Substitutions in a 70-residue minibinder against a transmembrane protein from Eumalacostraca

Target sequence: MAKILDNLNNKLVNVGLKPIHPCTIMFYYIPLKGSISYTVLGTQMLTPELYENVKLIIVPKYISLTNACLLNSFVGTSLYLFSRPHLLKTPPKERLAFCVFGSSMFNLGSMLLWALGRTVAPDSTPLRFVIGLSGAAGLLWLATKYVSVIDSQISSKPHK

Starting binder sequence: HEREERRRRILRKLIITFILYLITVSITFYVFINIDDDDDGEEARRLVYFLQAIIIILMRYTLQEFQDDN

Predicted starting complex, target first:
């Protein structure tokens, strides 16, 4: 058992990923899973025909791919925000509220933007996929950049 | 045709909901950046979270209608 985990951790480090520990699972791999789900959500909103086979094979027929991806993205983004250095001094109630509402606004606002994009975009599957993928990547990049700027300001500012 | 009218109605709802979303985000930034952490500021933040809850429900409802049509 431990030998299998050691081999997996070595492979993960060789690829540039972090080793598996309880802290890395909660604050590294779950947010990473969420970002993948966010990307799938964006492309699925614009090009649902590409995911028809995946929907039939992987996702149970009782839940939609959209809802599954949204849930995973919400959990991942919430945990990402919860672990931010700029929130460590915040009271637990306010910290929780910020994470939950921030993640919800980000995810649902992004879905709304993608729904608008699908409505106005040309009926070309490759173009819609590129728009969805680039939108997801751009929004994730922008969000992480914004958080990174906030985090760097904590080390240079007074607490109050 | 009925389908075309339904699509235009859904598009109008999407646009209105997106505008309301942008207004809510703007109000949130204003309150969190400009309002102090005193008792008045804490009440303003609670009102912002209540507004966000309303907008989240509206966005979810509108998106569900869009998904059902497609």
């Amino acid at each position: 058992m431990a030998k299998i985990l050691d081999n997996l951790n070595n492979k993960l480090v060789n690829v540039g990923l972090k080793p598996i520990h309880p802290c890395t699972i909660m604050f590294y791999y779950i947010p990473l899973k969420g970002s993948i789900s966010y990307t799938v959500l964006g492309t699925q909103m614009l090009t649902p025909e590409l995911y028809e086979n995946v929907k039939l094979i992987i996702v149970p027929k009782y839940i939609s791919l959209t809802n599954a991806c949204l849930l995973n993205s919400f959990v991942g983004t919430s945990l990402y925000l919860f672990s931010r250095p700029h929130l460590l001094k915040t009271p637990p109630k306010e910290r929780l509220a910020f994470c939950v509402f921030g993640s919800s606004m980000f995810n649902l606002g992004s879905m709304l933007l993608w729904a608008l994009g699908r409505t106005v975009a040309p009926d070309s599957t490759p173009l819609r996929f590129v728009i969805g993928l680039s939108g997801a990547a751009g929004l994730l990049w922008l969000a992480t950049k914004y958080v990174s700027v906030i985090d760097s300001q904590i080390s240079s500012k007074p607490h109050k | 045709h009925e389908r075309e009218e339904r699509r235009r109605r859904i598009l109008r709802k999407l646009i209105i909901t997106f505008i309301l979303y942008l207004i809510t985000v703007s109000i949130t930034f204003y309150v969190f950046i400009n309002i102090d952490d005193d008792d008045d500021g804490e009440e303003a933040r609670r009102l912002v979270y209540f507004l966000q809850a309303i907008i989240i429900i509206l966005m979810r409802y509108t998106l569900q209608e869009f998904q059902d049509d497609n």

Every structure and binding effect described here is a computed prediction, not a measurement.

1. The first candidate is Y21H+F29H, both in binder helix 1. Y21 rests on target M105 and G109 and hydrogen-bonds to the M105 backbone, while F29 only grazes target Y146. The pair seems favorable to predicted binding and becomes the incumbent. H21 preserves the tyrosine's contacts, and H29 packs against target Y146 and hydrogen-bonds to it, although binder F66 loses touch with target M45. Histidine offers polar ring atoms that phenylalanine lacks, so the new bond is a plausible source of the gain, but neither substitution is tested alone.

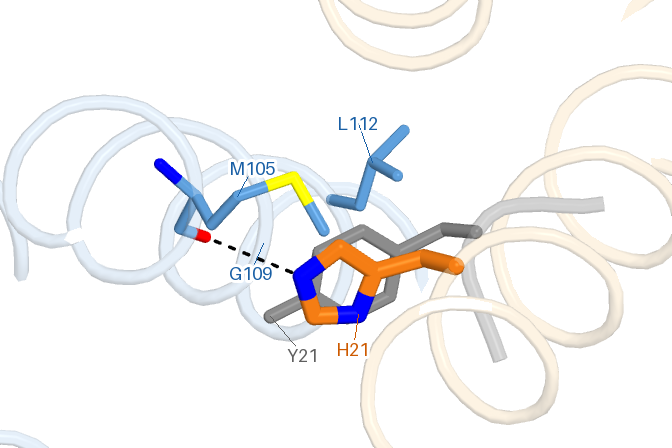
Y21H beside target M105, G109 and L112, with the old side chain in gray, the new one in orange and target residues in blue. Only one of the repeated predictions is pictured each time, with dashes for its possible hydrogen bonds; some don't hold up in repeat predictions, and the text doesn't count them.

2. Y49A+R60E changes binder helix 2, where Y49 lies against target A97, F98 and F101 and R60 brushes target N67. Predicted binding is far worse than the incumbent's. The candidate cannot be placed reliably on the target, so its contacts are unknown. Removing a ring from a hydrophobic patch is a likely cost, though the charge reversal at 60 may also contribute.

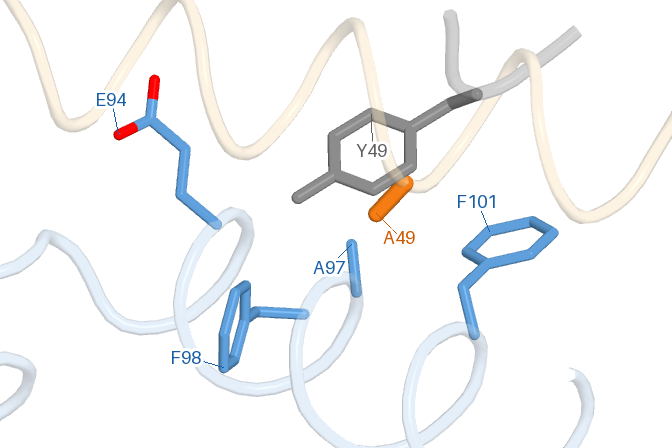
Y49A, overlaid on the earlier pose, with target E94, A97, F98 and F101.

3. D69V replaces an aspartate at the end of binder helix 2 that has no lasting contact with the target. According to the structural model, it decreases binding. V69 makes no steady contact either. Elsewhere, binder R7 bonds to the target T119 backbone, and binder L63 and F66 gain target L108 and M45 respectively. However, binder H21 loses its bond to target M105, and binder Q52 no longer packs on that residue. The effect looks indirect, and these mixed shifts do not clearly explain it.

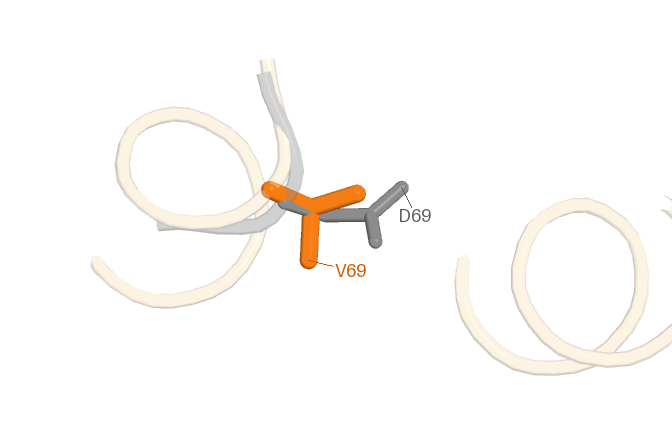
D69V, with no target residue near enough to draw.

4. The next candidate is I33S+I56Y. Binder I33, in helix 1, only skims target I150, whereas I56, in helix 2, nestles among target F101, S104, M105 and L108. The pair appears to impair predicted binding severely. No dependable pose emerges. A tyrosine may be too bulky for the space that I56 fills, although the loss of hydrophobic surface at 33 cannot be excluded as a cause.

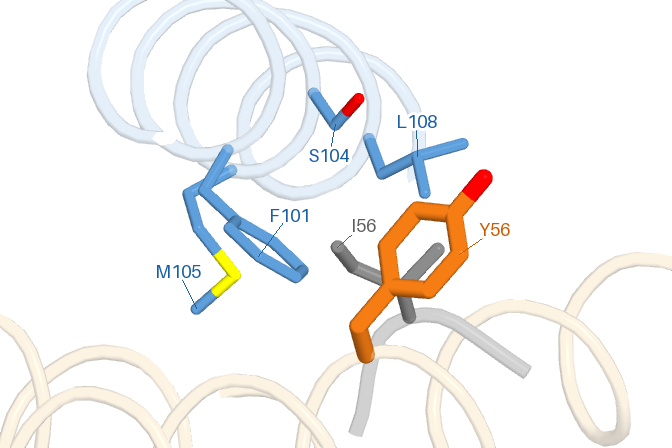
I56Y with target F101, S104, M105 and L108.

5. L11E puts a charge in binder helix 1, where the leucine leans on target T119. It seems inconsequential for predicted binding, and the incumbent stays. E11 still meets target T119, and binder L63 picks up target L108. The carbon stem of glutamate can probably supply what little packing this position needs.

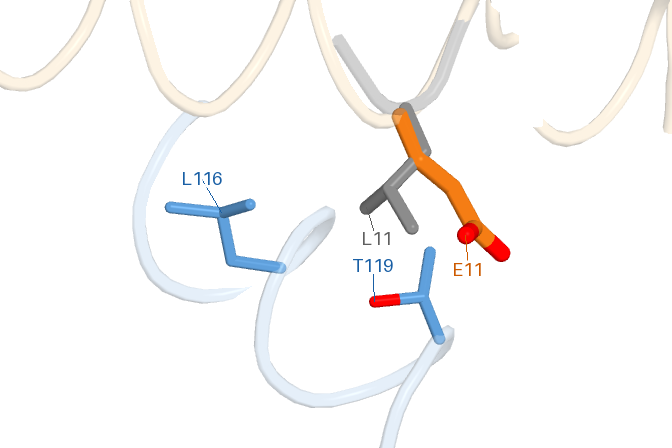
L11E with target L116 and T119.

6. L14F+L63Y introduces an aromatic ring into each binder helix. L14 contacts target A115 and L116, and L63 contacts target M111 and L112. Modelled binding falls far below that of the incumbent. The candidate's position on the target is uncertain. Both leucines face the same target helix, and a larger, rigid ring at either site could hold the binder away from it.

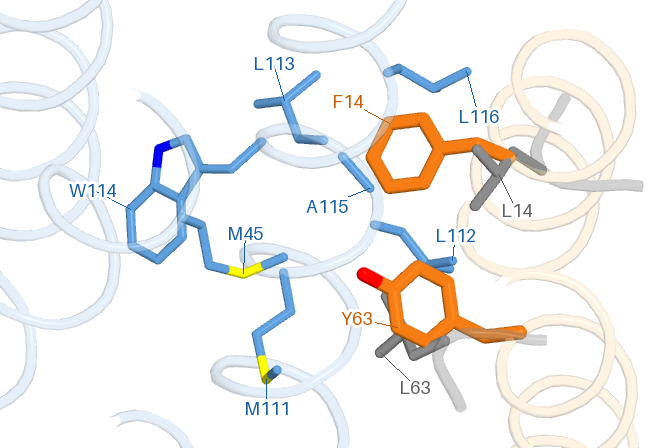
L63Y and L14F, overlaid on the earlier pose, with target M45, M111, L112, L113, W114, A115 and L116.

7. E2H alters the start of binder helix 1, where E2 has no consistent target partner. According to the structural model, it increases binding, and this candidate becomes the incumbent. H2 has no consistent partner either, so the contacts do not account for the gain. Removing a negative charge might act indirectly, but that is conjecture.

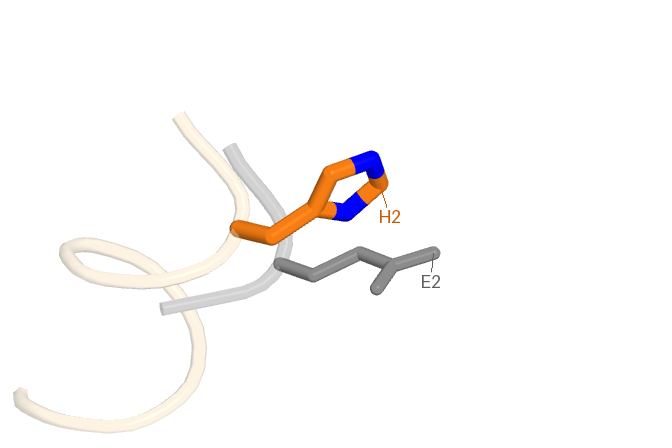
E2H, with no target residue within drawing range.

8. In L11K+R60Y, the outgoing binder leucine rests on target T119 and the arginine lightly touches target N67. The pair appears to have essentially no effect on predicted binding and is not kept. K11 only brushes target L116, T119 and V120, and Y60 finds no stable contact. Position 11 has now taken either charge, which suggests that it asks little of its side chain.

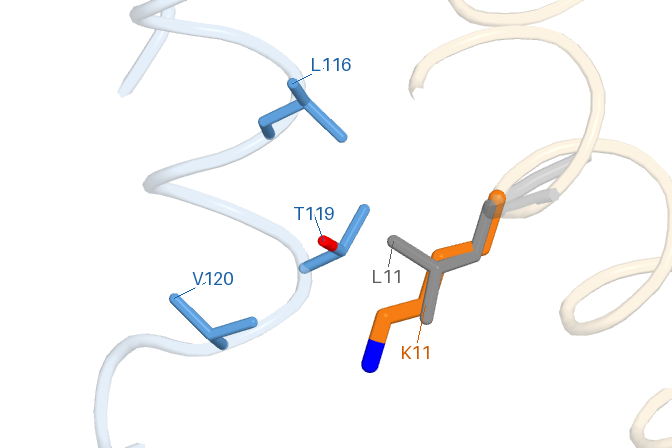
L11K with target L116, T119 and V120.

9. R60M+N70S replaces binder R60, at the fringe of target N67, and the binder's terminal loop residue N70, which lies against target R118 in the starting design. The combination seems strongly unfavorable to predicted binding. It yields no trustworthy pose. Candidate 8 fared normally without the arginine, so losing that charge is an unlikely explanation by itself. Whether methionine or the shorter terminal residue is responsible remains open.

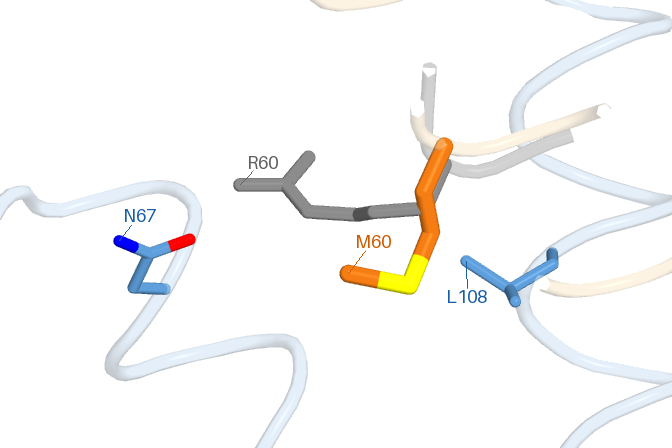
R60M, overlaid on the earlier pose, with target N67 and L108.

10. R7E reverses the charge of a residue in binder helix 1 that holds no steady target contact. Predicted binding is much worse than the incumbent's. E7 also lacks a partner. Binder H21 loses its bond to the target M105 backbone, while binder L63 gains target L108 and binder E42 no longer sits near the like-charged target E94. These changes hardly explain so large a drop. The lost H21 bond echoes candidate 3 and may signal a shift in how helix 1 sits.

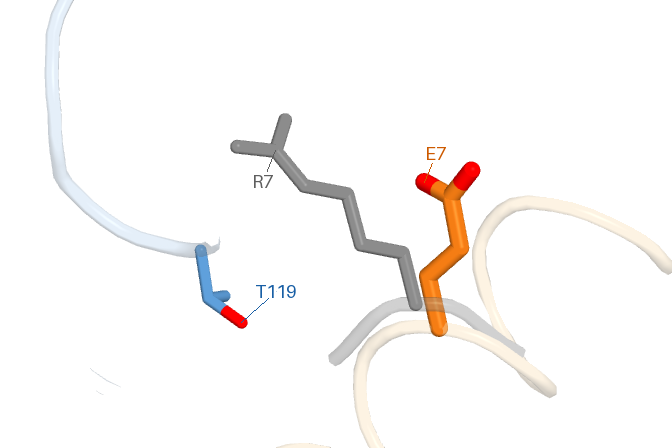
R7E with target T119.

11. V25S+M59F changes V25 in binder helix 1, which grazes target M105, and M59 in helix 2, which spans target M105, L108 and L112. According to the structural model, the pair decreases binding sharply. No convincing complex is found. Flexible methionine can follow an uneven hydrophobic surface in a way that phenylalanine may not, and serine also puts a polar group beside that surface. Either could be costly.

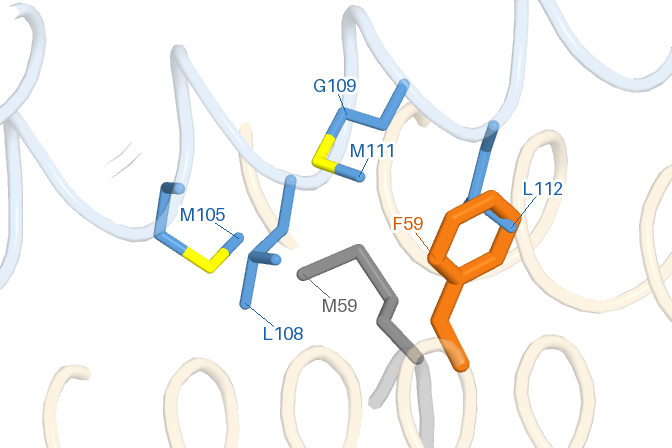
M59F, overlaid on the earlier pose, with target M105, L108, G109, M111 and L112.

12. L11N+L63I replaces the binder leucines that touch target T119 (from position 11) and target M111 and L112 (from position 63). The pair appears to improve predicted binding and becomes the incumbent. N11 stays on target T119. I63 keeps the leucine's partners and adds target M45 and L108, while binder Q67 now packs against target M45 and hydrogen-bonds to target T66. Isoleucine branches closer to the backbone, which may seat this end of helix 2 more snugly. Since earlier changes at 11 were neutral, I63 is the likelier contributor, though it is not isolated.

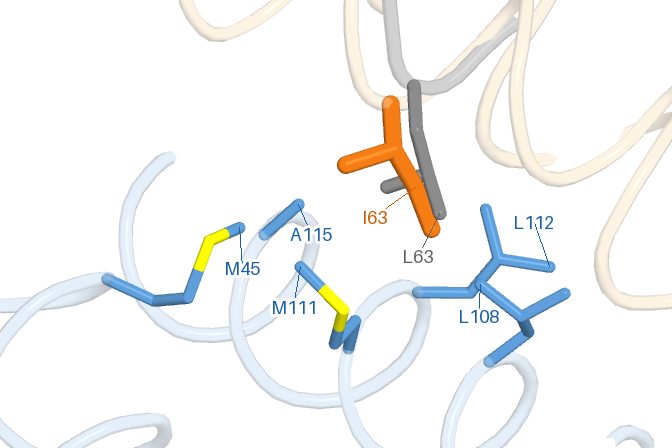
L63I with target M45, L108, M111, L112 and A115.

13. T24I+Y49F makes both sites more hydrophobic. T24, in binder helix 1, touches target M105. Binder Y49 covers target A97, F98 and F101 and, in this incumbent, hydrogen-bonds to the F98 backbone. The pair seems to make little difference to predicted binding and is not adopted. I24 and F49 retain the packing, but the hydrogen bond goes with the hydroxyl. The ring may matter more than that bond, unless I24 offsets the loss.

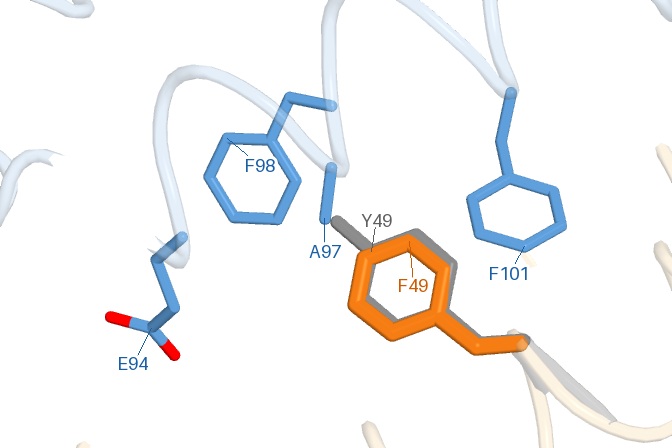
Y49F with target E94, A97, F98 and F101.

14. Y49F+R60Y again removes the hydroxyl that bonds to target F98, and also replaces binder R60, which now hydrogen-bonds to target N67. Modelled binding is worse than the incumbent's. F49 keeps its packing, Y60 bonds to target N67 and lies against target L70 and L108, and binder Q64 also bonds to N67. In helix 1, however, binder H29 loses both its bond and its packing with target Y146. Each substitution has appeared in a neutral pair, so the cost may come from a shift of the whole binder that opens this distant contact.

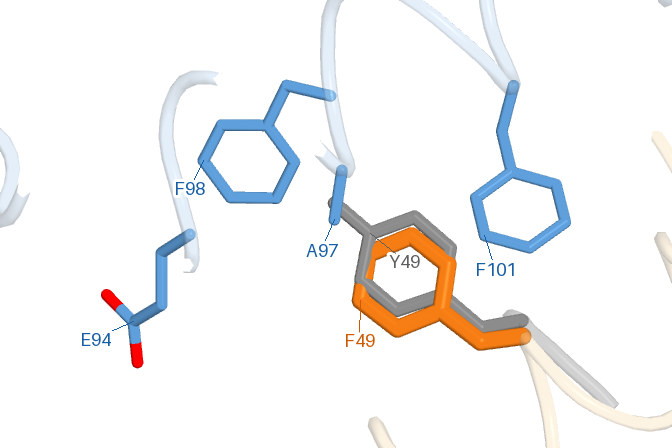
Y49F with target E94, A97, F98 and F101.

15. Q52H+I63L changes binder Q52, which lies in helix 2 across target F101 and M105, and restores leucine where I63 meets target M45, L108, M111 and L112. According to the structural model, binding decreases greatly. H52 keeps the glutamine's partners, but L63 does not reach target M45. Binder H29 also parts from target Y146, and binder I56 from target M105. The result fits a preference for isoleucine at 63, but leucine served in earlier incumbents, so the histidine ring may well share the blame.

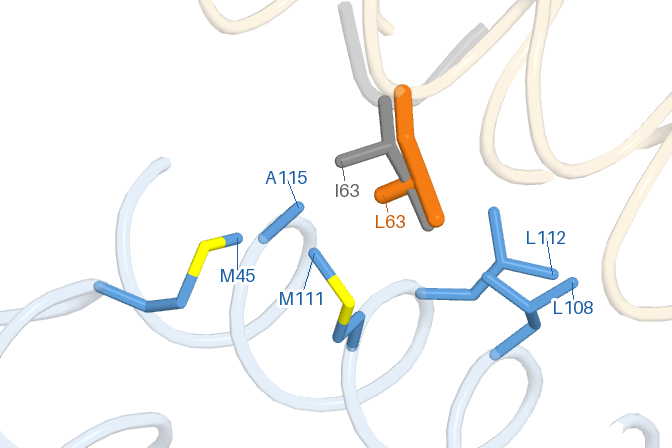
I63L with target M45, L108, M111, L112 and A115.

16. Q52I alone replaces the binder glutamine lying across target F101 and M105. It appears to impair predicted binding drastically. The binder no longer settles into a reliable pose. Although its target neighbors are hydrophobic, this site may need a slender, flexible side chain, which neither branched isoleucine nor the histidine of candidate 15 provides.

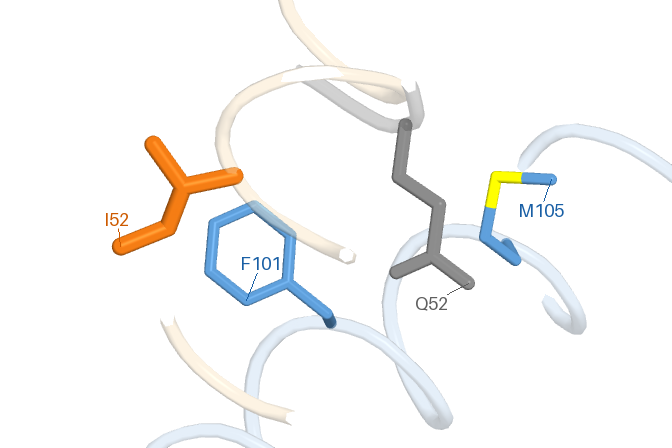
Q52I, overlaid on the earlier pose, with target F101 and M105.

17. F18L shrinks a residue in binder helix 1 that covers target L112, L113 and L116. It seems unfavorable to predicted binding. L18 holds target L113 and L116 but falls short of L112. Binder I15 gains target L116, while binder Q67 loses its bond to target T66. The broad phenyl ring probably bridges this leucine patch better than a smaller side chain can.

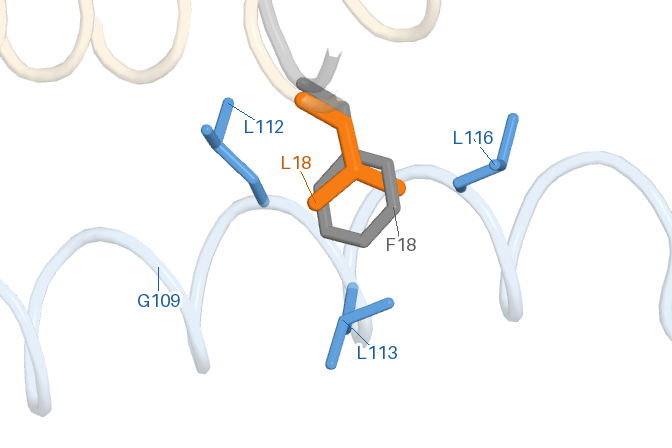
F18L with target G109, L112, L113 and L116.

18. I56L+F66L puts leucine at two sites in binder helix 2. I56 sits among target F101, S104, M105 and L108, and F66 against target M45, A115 and R118. Predicted binding is far poorer than the incumbent's. The pose is too uncertain to read contacts from. Leucine changes the branching at 56 and removes a flat face at 66 that suits methionine and arginine side chains, and either change could loosen the fit.

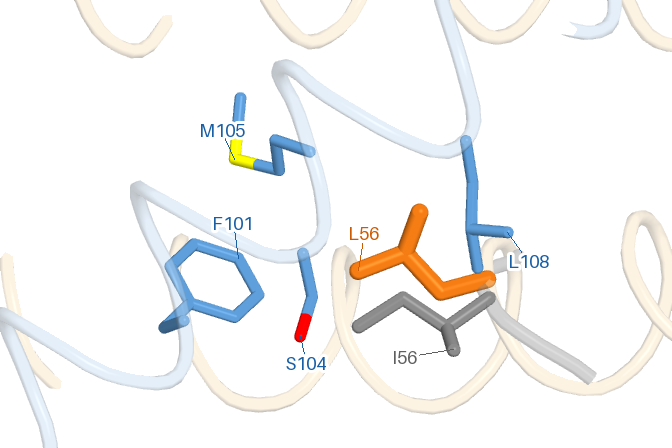
I56L with target F101, S104, M105 and L108.

19. T24V+F66L removes the hydroxyl of binder T24, beside target M105, and the ring of binder F66, beside target M45, A115 and R118. According to the structural model, the pair decreases binding steeply. Again there is no credible placement. F66L is shared with candidate 18, and position 24 accepted isoleucine in candidate 13, so the missing ring is the likelier cause, although F66L is never tested alone.

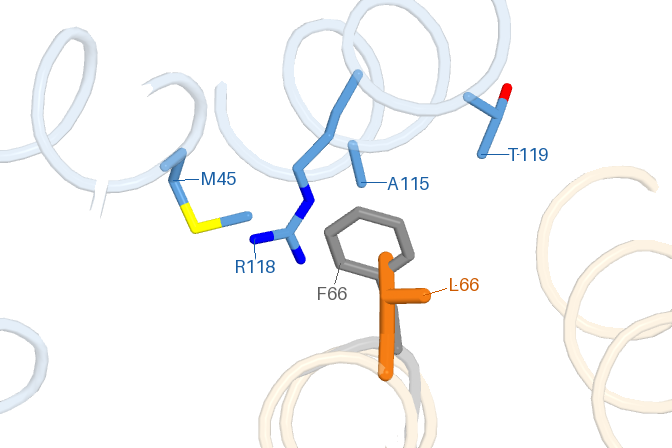
F66L with target M45, A115, R118 and T119.

The best design is candidate 12, which carries E2H+L11N+Y21H+F29H+L63I. It has a confidently modelled interface and is predicted to bind far better than the starting binder.

Final binder sequence: HHREERRRRINRKLIITFILHLITVSITHYVFINIDDDDDGEEARRLVYFLQAIIIILMRYTIQEFQDDN

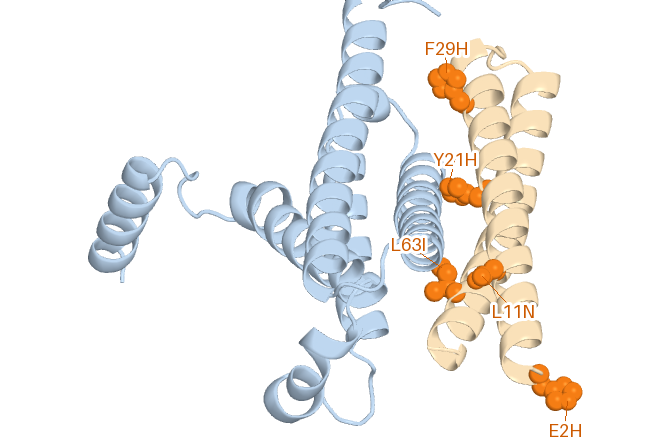
The final complex, with the target in pale blue, the binder in pale orange and side chains that differ from the start as orange spheres.

The predictions favor a binder whose two helices fit closely over the largely hydrophobic target helix running from A97 to T119. In binder helix 1, they favor leucine at 14 against target A115 and L116, a broad ring at 18 across target L112, L113 and L116, and histidine at 21 over target M105 and G109. In binder helix 2, they favor an aromatic residue at 49 near target F98 and F101, and flexible glutamine at 52 and methionine at 59 beside target M105. Isoleucine suits 56, near target F101 and L108, and 63, where it reaches target M45, while phenylalanine at 66 covers target M45, A115 and R118. Around this core, the best design has hydrogen bonds from binder H29, R60 and Q67 to target Y146, N67 and T66 respectively. Binder position 11 accepts polar or charged residues.

The predictions argue against larger rings at binder positions 14, 56, 59 and 63 and against removing the rings at 49 and 66, though all of that evidence comes from paired substitutions. Single substitutions disfavor leucine at 18 and isoleucine at 52. Positions without a steady target contact also matter, for reasons the contacts leave unclear: the predictions prefer histidine to glutamate at 2, arginine to glutamate at 7, and aspartate to valine at 69.